Our target is a DUF2787 domain-containing protein from Gammaproteobacteria: MNININDLPLPVTSKLTDIIKDALKGKDLNGKTSVTLNFRDPDYSAETGGYHPVEIMLKRKGDDWYFQYITDFCYVGIGPYAELVKDLDFDFGAGVFQTQYGYYRIEEASDIYPVWEQNFCFHKTKGSIYTCKVSV

Our starting binder is a nanobody: QVQLQESGGGLVQAGGSLRLSCAASGSTSSIFVMGWYRQAPGKEREQVAGIISNGLTNYADSVKGRFTISRDNDTVYLQMNSLKPEDTAVYYCAAKLLTLSLYGGDYDYWGQGTQVTVSS

Co-folded model of the target and the binder:
Amino acid sequence: MNININDLPLPVTSKLTDIIKDALKGKDLNGKTSVTLNFRDPDYSAETGGYHPVEIMLKRKGDDWYFQYITDFCYVGIGPYAELVKDLDFDFGAGVFQTQYGYYRIEEASDIYPVWEQNFCFHKTKGSIYTCKVSV
Amino acid sequence: QVQLQESGGGLVQAGGSLRLSCAASGSTSSIFVMGWYRQAPGKEREQVAGIISNGLTNYADSVKGRFTISRDNDTVYLQMNSLKPEDTAVYYCAAKLLTLSLYGGDYDYWGQGTQVTVSS
């Protein structure tokens, strides 16, 4: 599997692509045009907190795979009405960076994204927090 | 912990101006975004403006060109010009701590609100 990060508007690193490749090891992607990875802290809840779920989607173009979006989510609301919503959204397909407070051109997240990626990669690898589900 | 205190609300004639202030105190070094929300009687709370730690701003379509958000250290301002009766609401300051860590429960902090009333 080759993940192409050339010409992306954000500085995606091999730390992230290595995590994705490892999570897809042994998965049958033949004939598939998209893949979604869901990283979850099994202990995350609206009541107790924990680590935010992360979803990463890739689309196939030729022999290469390309990021469509990288999104984390958090709970908002009260008790049984708590709802998981987007927290930070790096949408490469639409060229948009979204927070709970607004929408921006994705390039404007250039100083935010590296910090986010470093933390995610640390929690997945050194922290051993996240489990991953793959969907095609 | 973060505490938020709004000020600057009041009564103003349509077409007038007000400037709201929100002072953040406490453990403020981790604040990622500050912003303003408003709620009119019988309506849902809506986002008005936001400013994030790198200086990027955003505005609701209903206030673009009339309202300006700015930040000086731990104080956020909302300059409201060309006020309309439909801007009448309680205005709330909100702050969110650094979510780039991907950890936490509800980190949103809210002020008590300041009333803005625009008479026709």

The site combines a helical stretch of the target, from Glu108 to His123, with strand residues such as Leu88 and Tyr104 and loops around Tyr51 and Tyr101. Numbering is sequential along each chain, with no antibody scheme. All the structures and binding effects here are computed, and none is measured. Each design is compared with the parent sequence, the best so far.

We begin with leucine in place of Gly104, in the binder's CDR3, whose backbone hydrogen-bonds to that of target Gly50. With this swap, the predicted strength of the interaction is about the same, and we keep glycine. The leucine rests against target Glu47, and the binder shifts, trading old contacts for new ones that may roughly compensate.

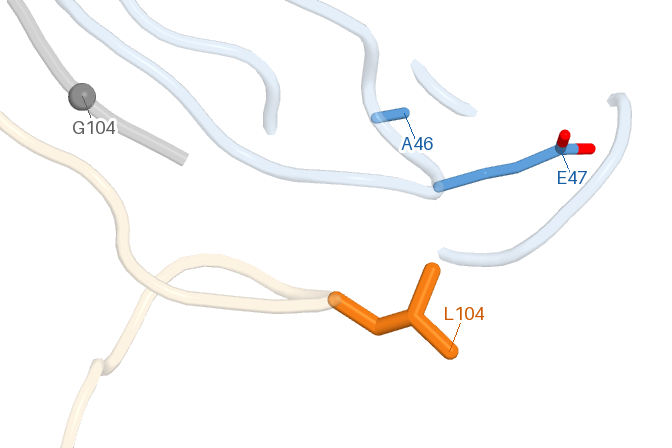
Leucine (orange) in place of Gly104 (gray), near target Ala46 and Glu47 (blue), with the old binder overlaid on the new pose. Each close-up shows one of several predicted models, with close polar atoms joined by dashes; the text follows the consensus of the predictions, so the two can differ.

Next come isoleucine in place of Phe32, which lies against target Leu88 and Ile112, and phenylalanine in place of Ser101, whose backbone hydrogen-bonds to target His123. This binder is expected to bind less avidly than the parent sequence. It has no reliable modelled position, and either swap could be responsible.

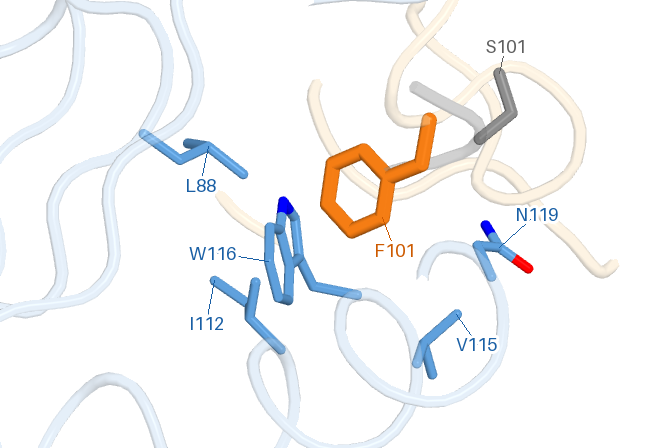
Phenylalanine in place of Ser101, with target Val115, Trp116 and Asn119.

Now take isoleucine in place of Asn58, which hydrogen-bonds to the backbone of target Tyr101, and leucine in place of Ala94, which has no regular target partner. Under these swaps, predicted binding is worse. The pose is uncertain, though isoleucine's side chain cannot make that bond, and leucine might crowd the nanobody's own fold.

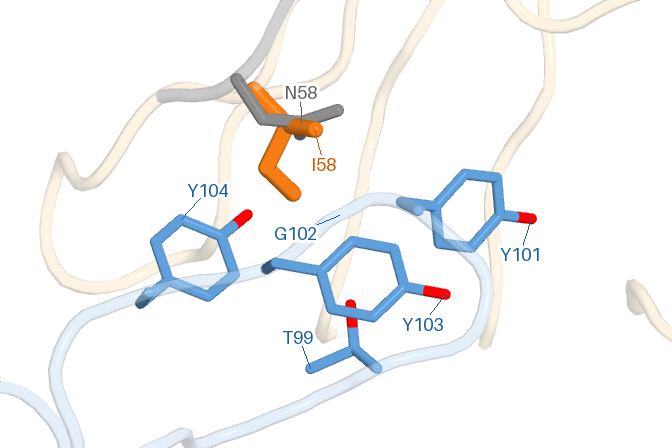
Isoleucine in place of Asn58, overlaid on the earlier pose, near target Tyr101 and Tyr104.

Another design has arginine in place of Ile52, which grazes target Phe97, Tyr104 and Ile112, and proline in place of Ser101, the partner of target His123. Set against the parent sequence, its predicted binding is inferior. No dependable pose emerges. A charge may suit that hydrophobic patch poorly, or proline may constrain CDR3.

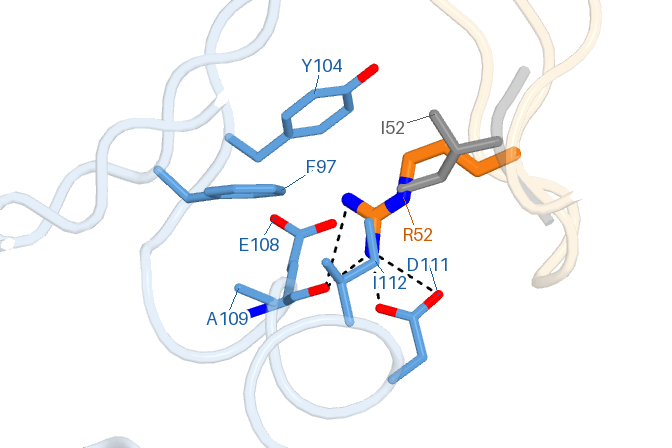
Arginine in place of Ile52, with target Phe97, Tyr104 and Ile112.

At the same two positions, we try leucine in place of Ile52 and lysine in place of Ser101. Due to these swaps, the modelled interaction is reinforced, and this becomes the parent sequence. Leucine settles against target Tyr104 and Ile112, and lysine against target Tyr51, while the pose shifts and binder Leu102 loses some contacts. Leucine's different branching may fit the patch better, but we cannot divide the credit.

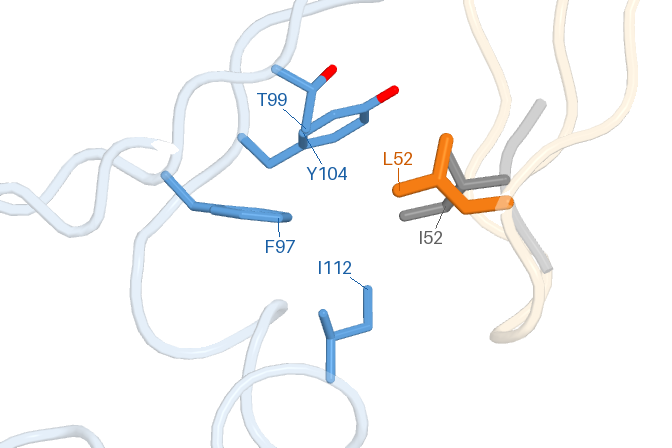
Leucine in place of Ile52, with target Phe97, Tyr104 and Ile112.

In CDR2, consider tyrosine in place of Leu56, which touches target Tyr104 and Glu108, and glutamate in place of Thr57, which skims that same tyrosine. This binder is predicted to bind about as avidly as the parent sequence, which we keep. The new tyrosine retains only the Glu108 contact. As the pose shifts, binder Tyr37 and Gln47 gain hydrogen bonds while binder Asn58 loses its own, perhaps an even trade.

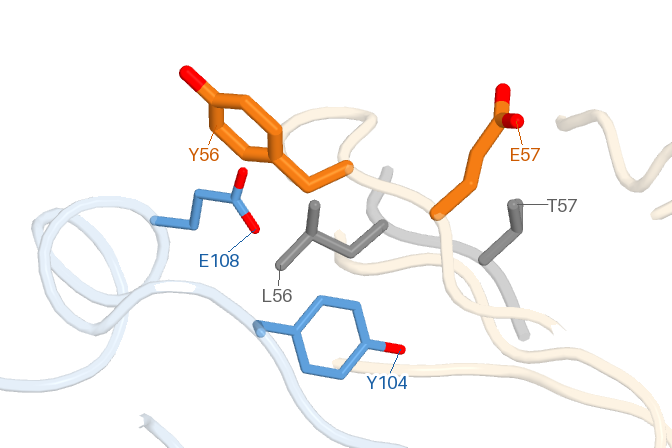
Tyrosine and glutamate in place of Leu56 and Thr57, with target Tyr104 and Glu108.

Next we have aspartate in place of Asn54, which hydrogen-bonds to the backbone of target Glu108 and touches target Ile112, and histidine in place of Tyr103, which brushes target Thr48 and Gly49. Under these swaps, predicted binding is far worse, with no trustworthy pose. Target Glu108 and Asp111 may repel the aspartate, though histidine could also contribute.

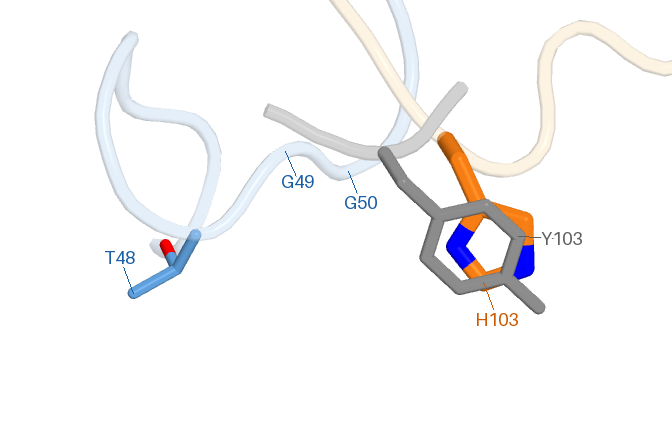
Histidine in place of Tyr103, with target Thr48, Gly49 and Gly50.

Here is a single swap in CDR1, valine in place of Phe32, the ring that meets target Leu88 and Ile112. Compared with the parent sequence, its computed binding is far inferior. The binder cannot be placed reliably, and valine may be too short to bridge those hydrophobic residues.

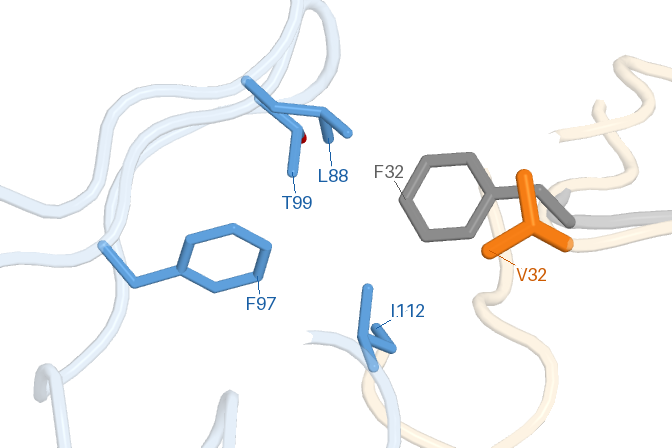
Valine in place of Phe32, with target Leu88, Phe97 and Ile112.

What about isoleucine in place of Phe32, facing the same pair, this time alone? Due to this swap, the predicted interaction is severely undermined, and the pose is again unresolved. One more carbon than valine apparently cannot stand in for the ring.

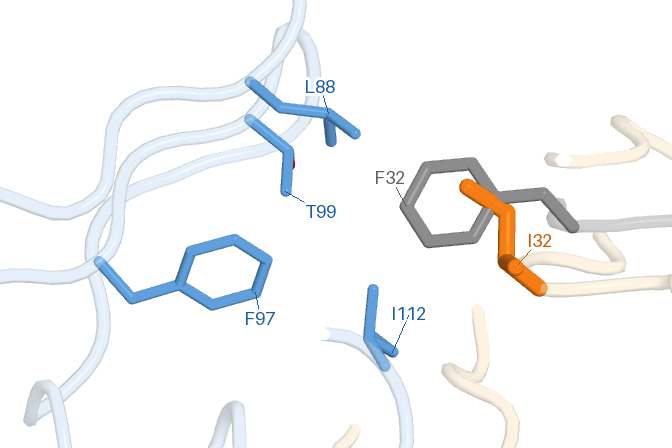
Isoleucine in place of Phe32, with target Leu88, Phe97 and Ile112.

Then comes leucine in place of Phe32, on that same patch. This binder is expected to bind less avidly than the parent sequence, though the loss is milder. Leucine holds target Ile112 but loses Leu88. Since it branches farther from the backbone than isoleucine, shape seems to matter as well as size.

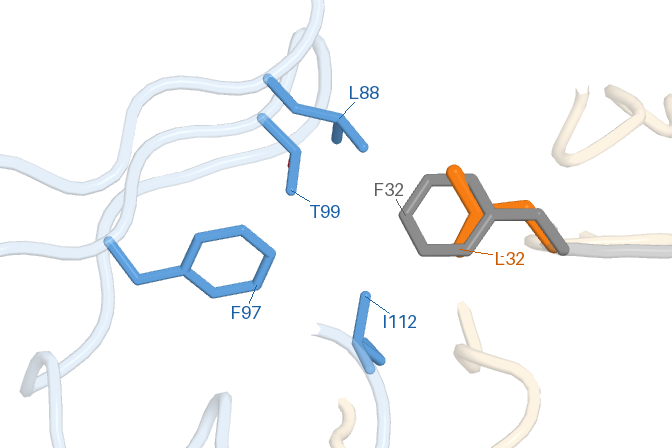
Leucine in place of Phe32, with target Leu88, Phe97 and Ile112.

Now we pair tyrosine in place of Phe32 with isoleucine in place of Leu52, which rests on target Tyr104 and Ile112. Under these swaps, predicted binding is worse, and the pose is unclear. The hydroxyl may be unwelcome among hydrophobic neighbours, or undoing the earlier leucine swap may cost packing.

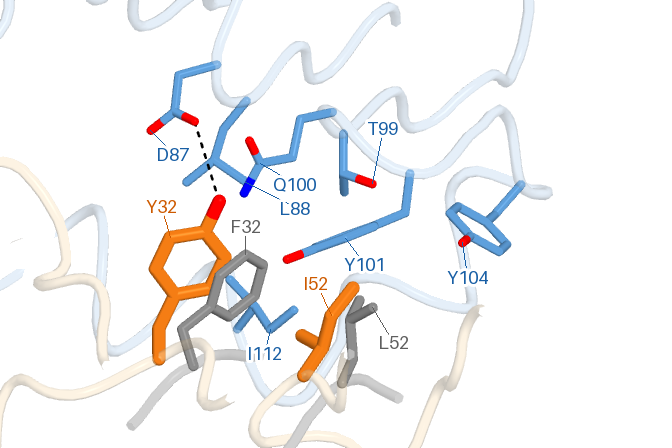
Tyrosine and isoleucine in place of Phe32 and Leu52, with target Leu88, Tyr104 and Ile112.

In CDR3, Lys96 forms a salt bridge with target Asp87 and leans on target Tyr101, while binder Asp106 grazes target Gln100. We put arginine in place of Lys96 and serine in place of Asp106. Set against the parent sequence, this design's predicted binding is superior, and both swaps carry forward. Arginine keeps the salt bridge and hydrogen-bonds to target Tyr101. Serine hydrogen-bonds to target Gln100 and, through its backbone, to Tyr101. This richer polar network plausibly explains the joint gain.

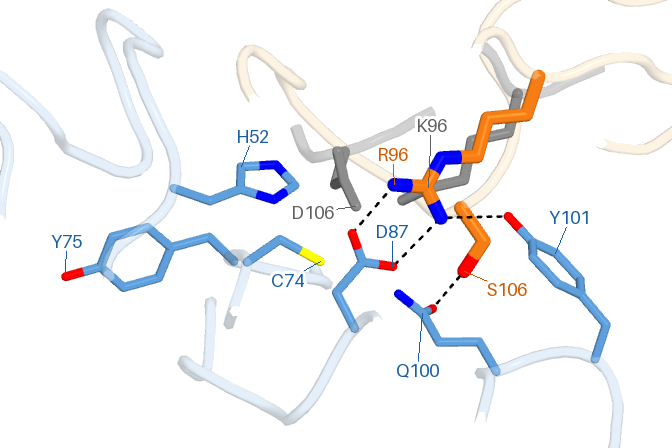
Arginine and serine in place of Lys96 and Asp106, with target Asp87, Gln100 and Tyr101.

The next design has asparagine in place of Ser53, which skims target Ile112, and glycine in place of Arg96, the partner of target Asp87 and Tyr101. Due to these swaps, the modelled interaction is greatly undermined. Losing arginine's bonds is a likely cause, but there is no reliable pose, and asparagine may share the blame.

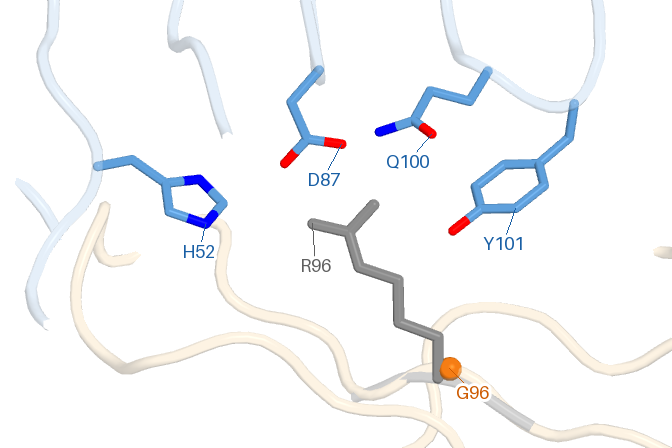
Glycine in place of Arg96, overlaid on the earlier pose, near target Asp87 and Tyr101.

Back in CDR1, take tryptophan in place of Val33, which sits against target Tyr101. This binder is predicted to bind far more avidly than the parent sequence, and replaces it. Tryptophan meets the same tyrosine, probably offering it a broader aromatic surface. Elsewhere, binder Tyr103 gains contact with target Gly50 and Tyr51, while some other contacts drop away.

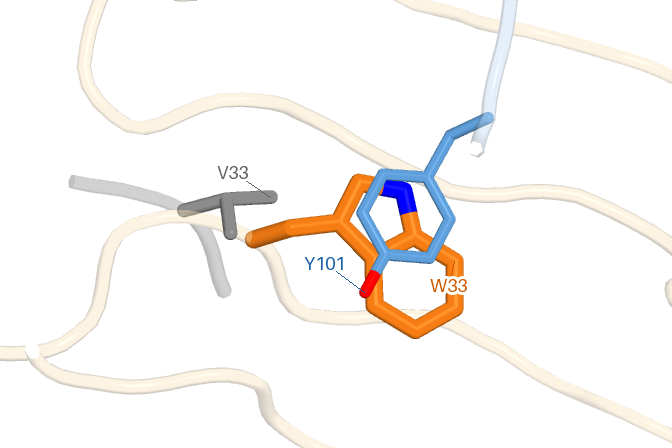
Tryptophan in place of Val33, with target Tyr101.

Consider glutamine in place of Leu52 and valine in place of Arg96, which now lie against target Tyr104 and Tyr101, respectively. Under these swaps, predicted binding is far worse, with no settled pose. Glutamine may be too polar for its patch, or valine too short to reach its partner.

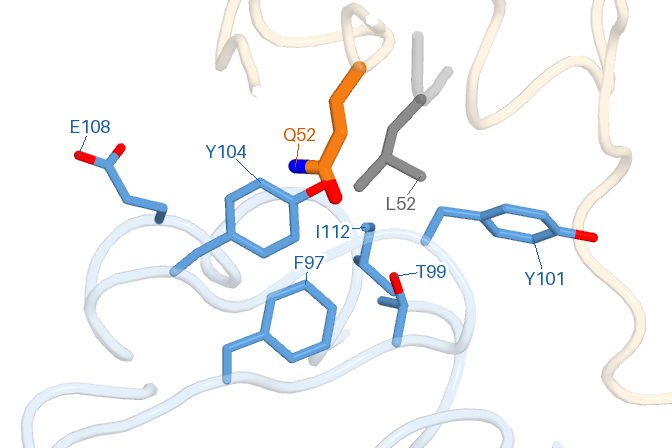
Glutamine in place of Leu52, with target Phe97, Tyr104 and Ile112.

Now take phenylalanine in place of Tyr103, which rests on target Gly50 and Tyr51, and asparagine in place of Ser106, which no longer has a consistent target partner. Compared with the parent sequence, computed binding is inferior. Neither new residue holds a stable contact, although binder Tyr107 reaches target Cys74. The lost hydroxyl may have helped position the ring, but asparagine could also matter.

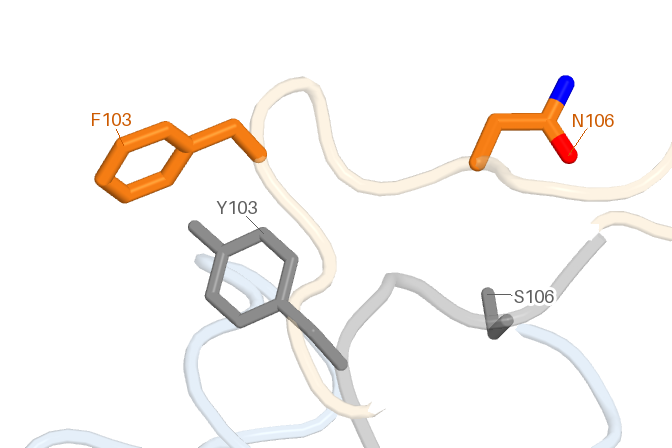
Phenylalanine and asparagine in place of Tyr103 and Ser106, with the old binder overlaid on the new pose.

The best design overall carries Trp33, Leu52, Arg96, Lys101 and Ser106. Its interface is modelled with confidence, and it is predicted to bind far better than the start: QVQLQESGGGLVQAGGSLRLSCAASGSTSSIFWMGWYRQAPGKEREQVAGILSNGLTNYADSVKGRFTISRDNDTVYLQMNSLKPEDTAVYYCAARLLTLKLYGGSYDYWGQGTQVTVSS

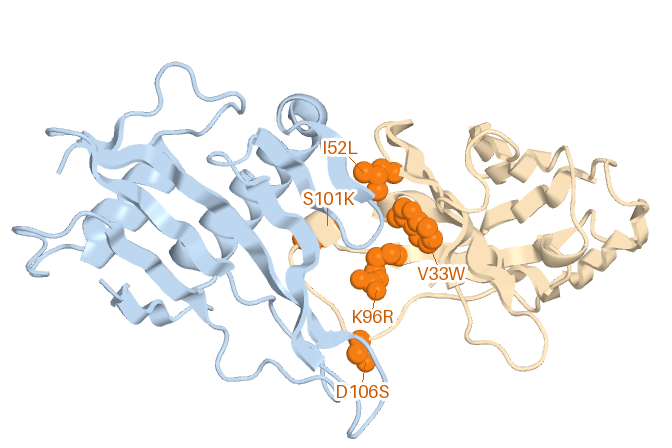
The final complex, with the target pale blue, the binder pale orange and the changed side chains as orange spheres.

So what does this target want? The predictions favor aromatic rings in CDR1: Phe32 against target Leu88 and Ile112, and Trp33 against target Tyr101, the one gain traced to a single swap. In CDR2, they favor hydrophobic Leu52 beside target Tyr104, with the neutral amides Asn54 and Asn58 bonding to the target's backbone. In CDR3, they favor long, basic Arg96 near target Asp87 and Tyr101. Binder Leu100 and Leu102 cover hydrophobic helix residues, while binder Tyr103 and Gly104 meet the loop around target Gly50.

The clearest thing to avoid is an aliphatic side chain at binder position 32, especially valine or isoleucine. More tentatively, because the evidence comes from paired swaps, the predictions disfavor a binder with a polar or charged residue at 52, an acid at 54, or a short side chain at 96.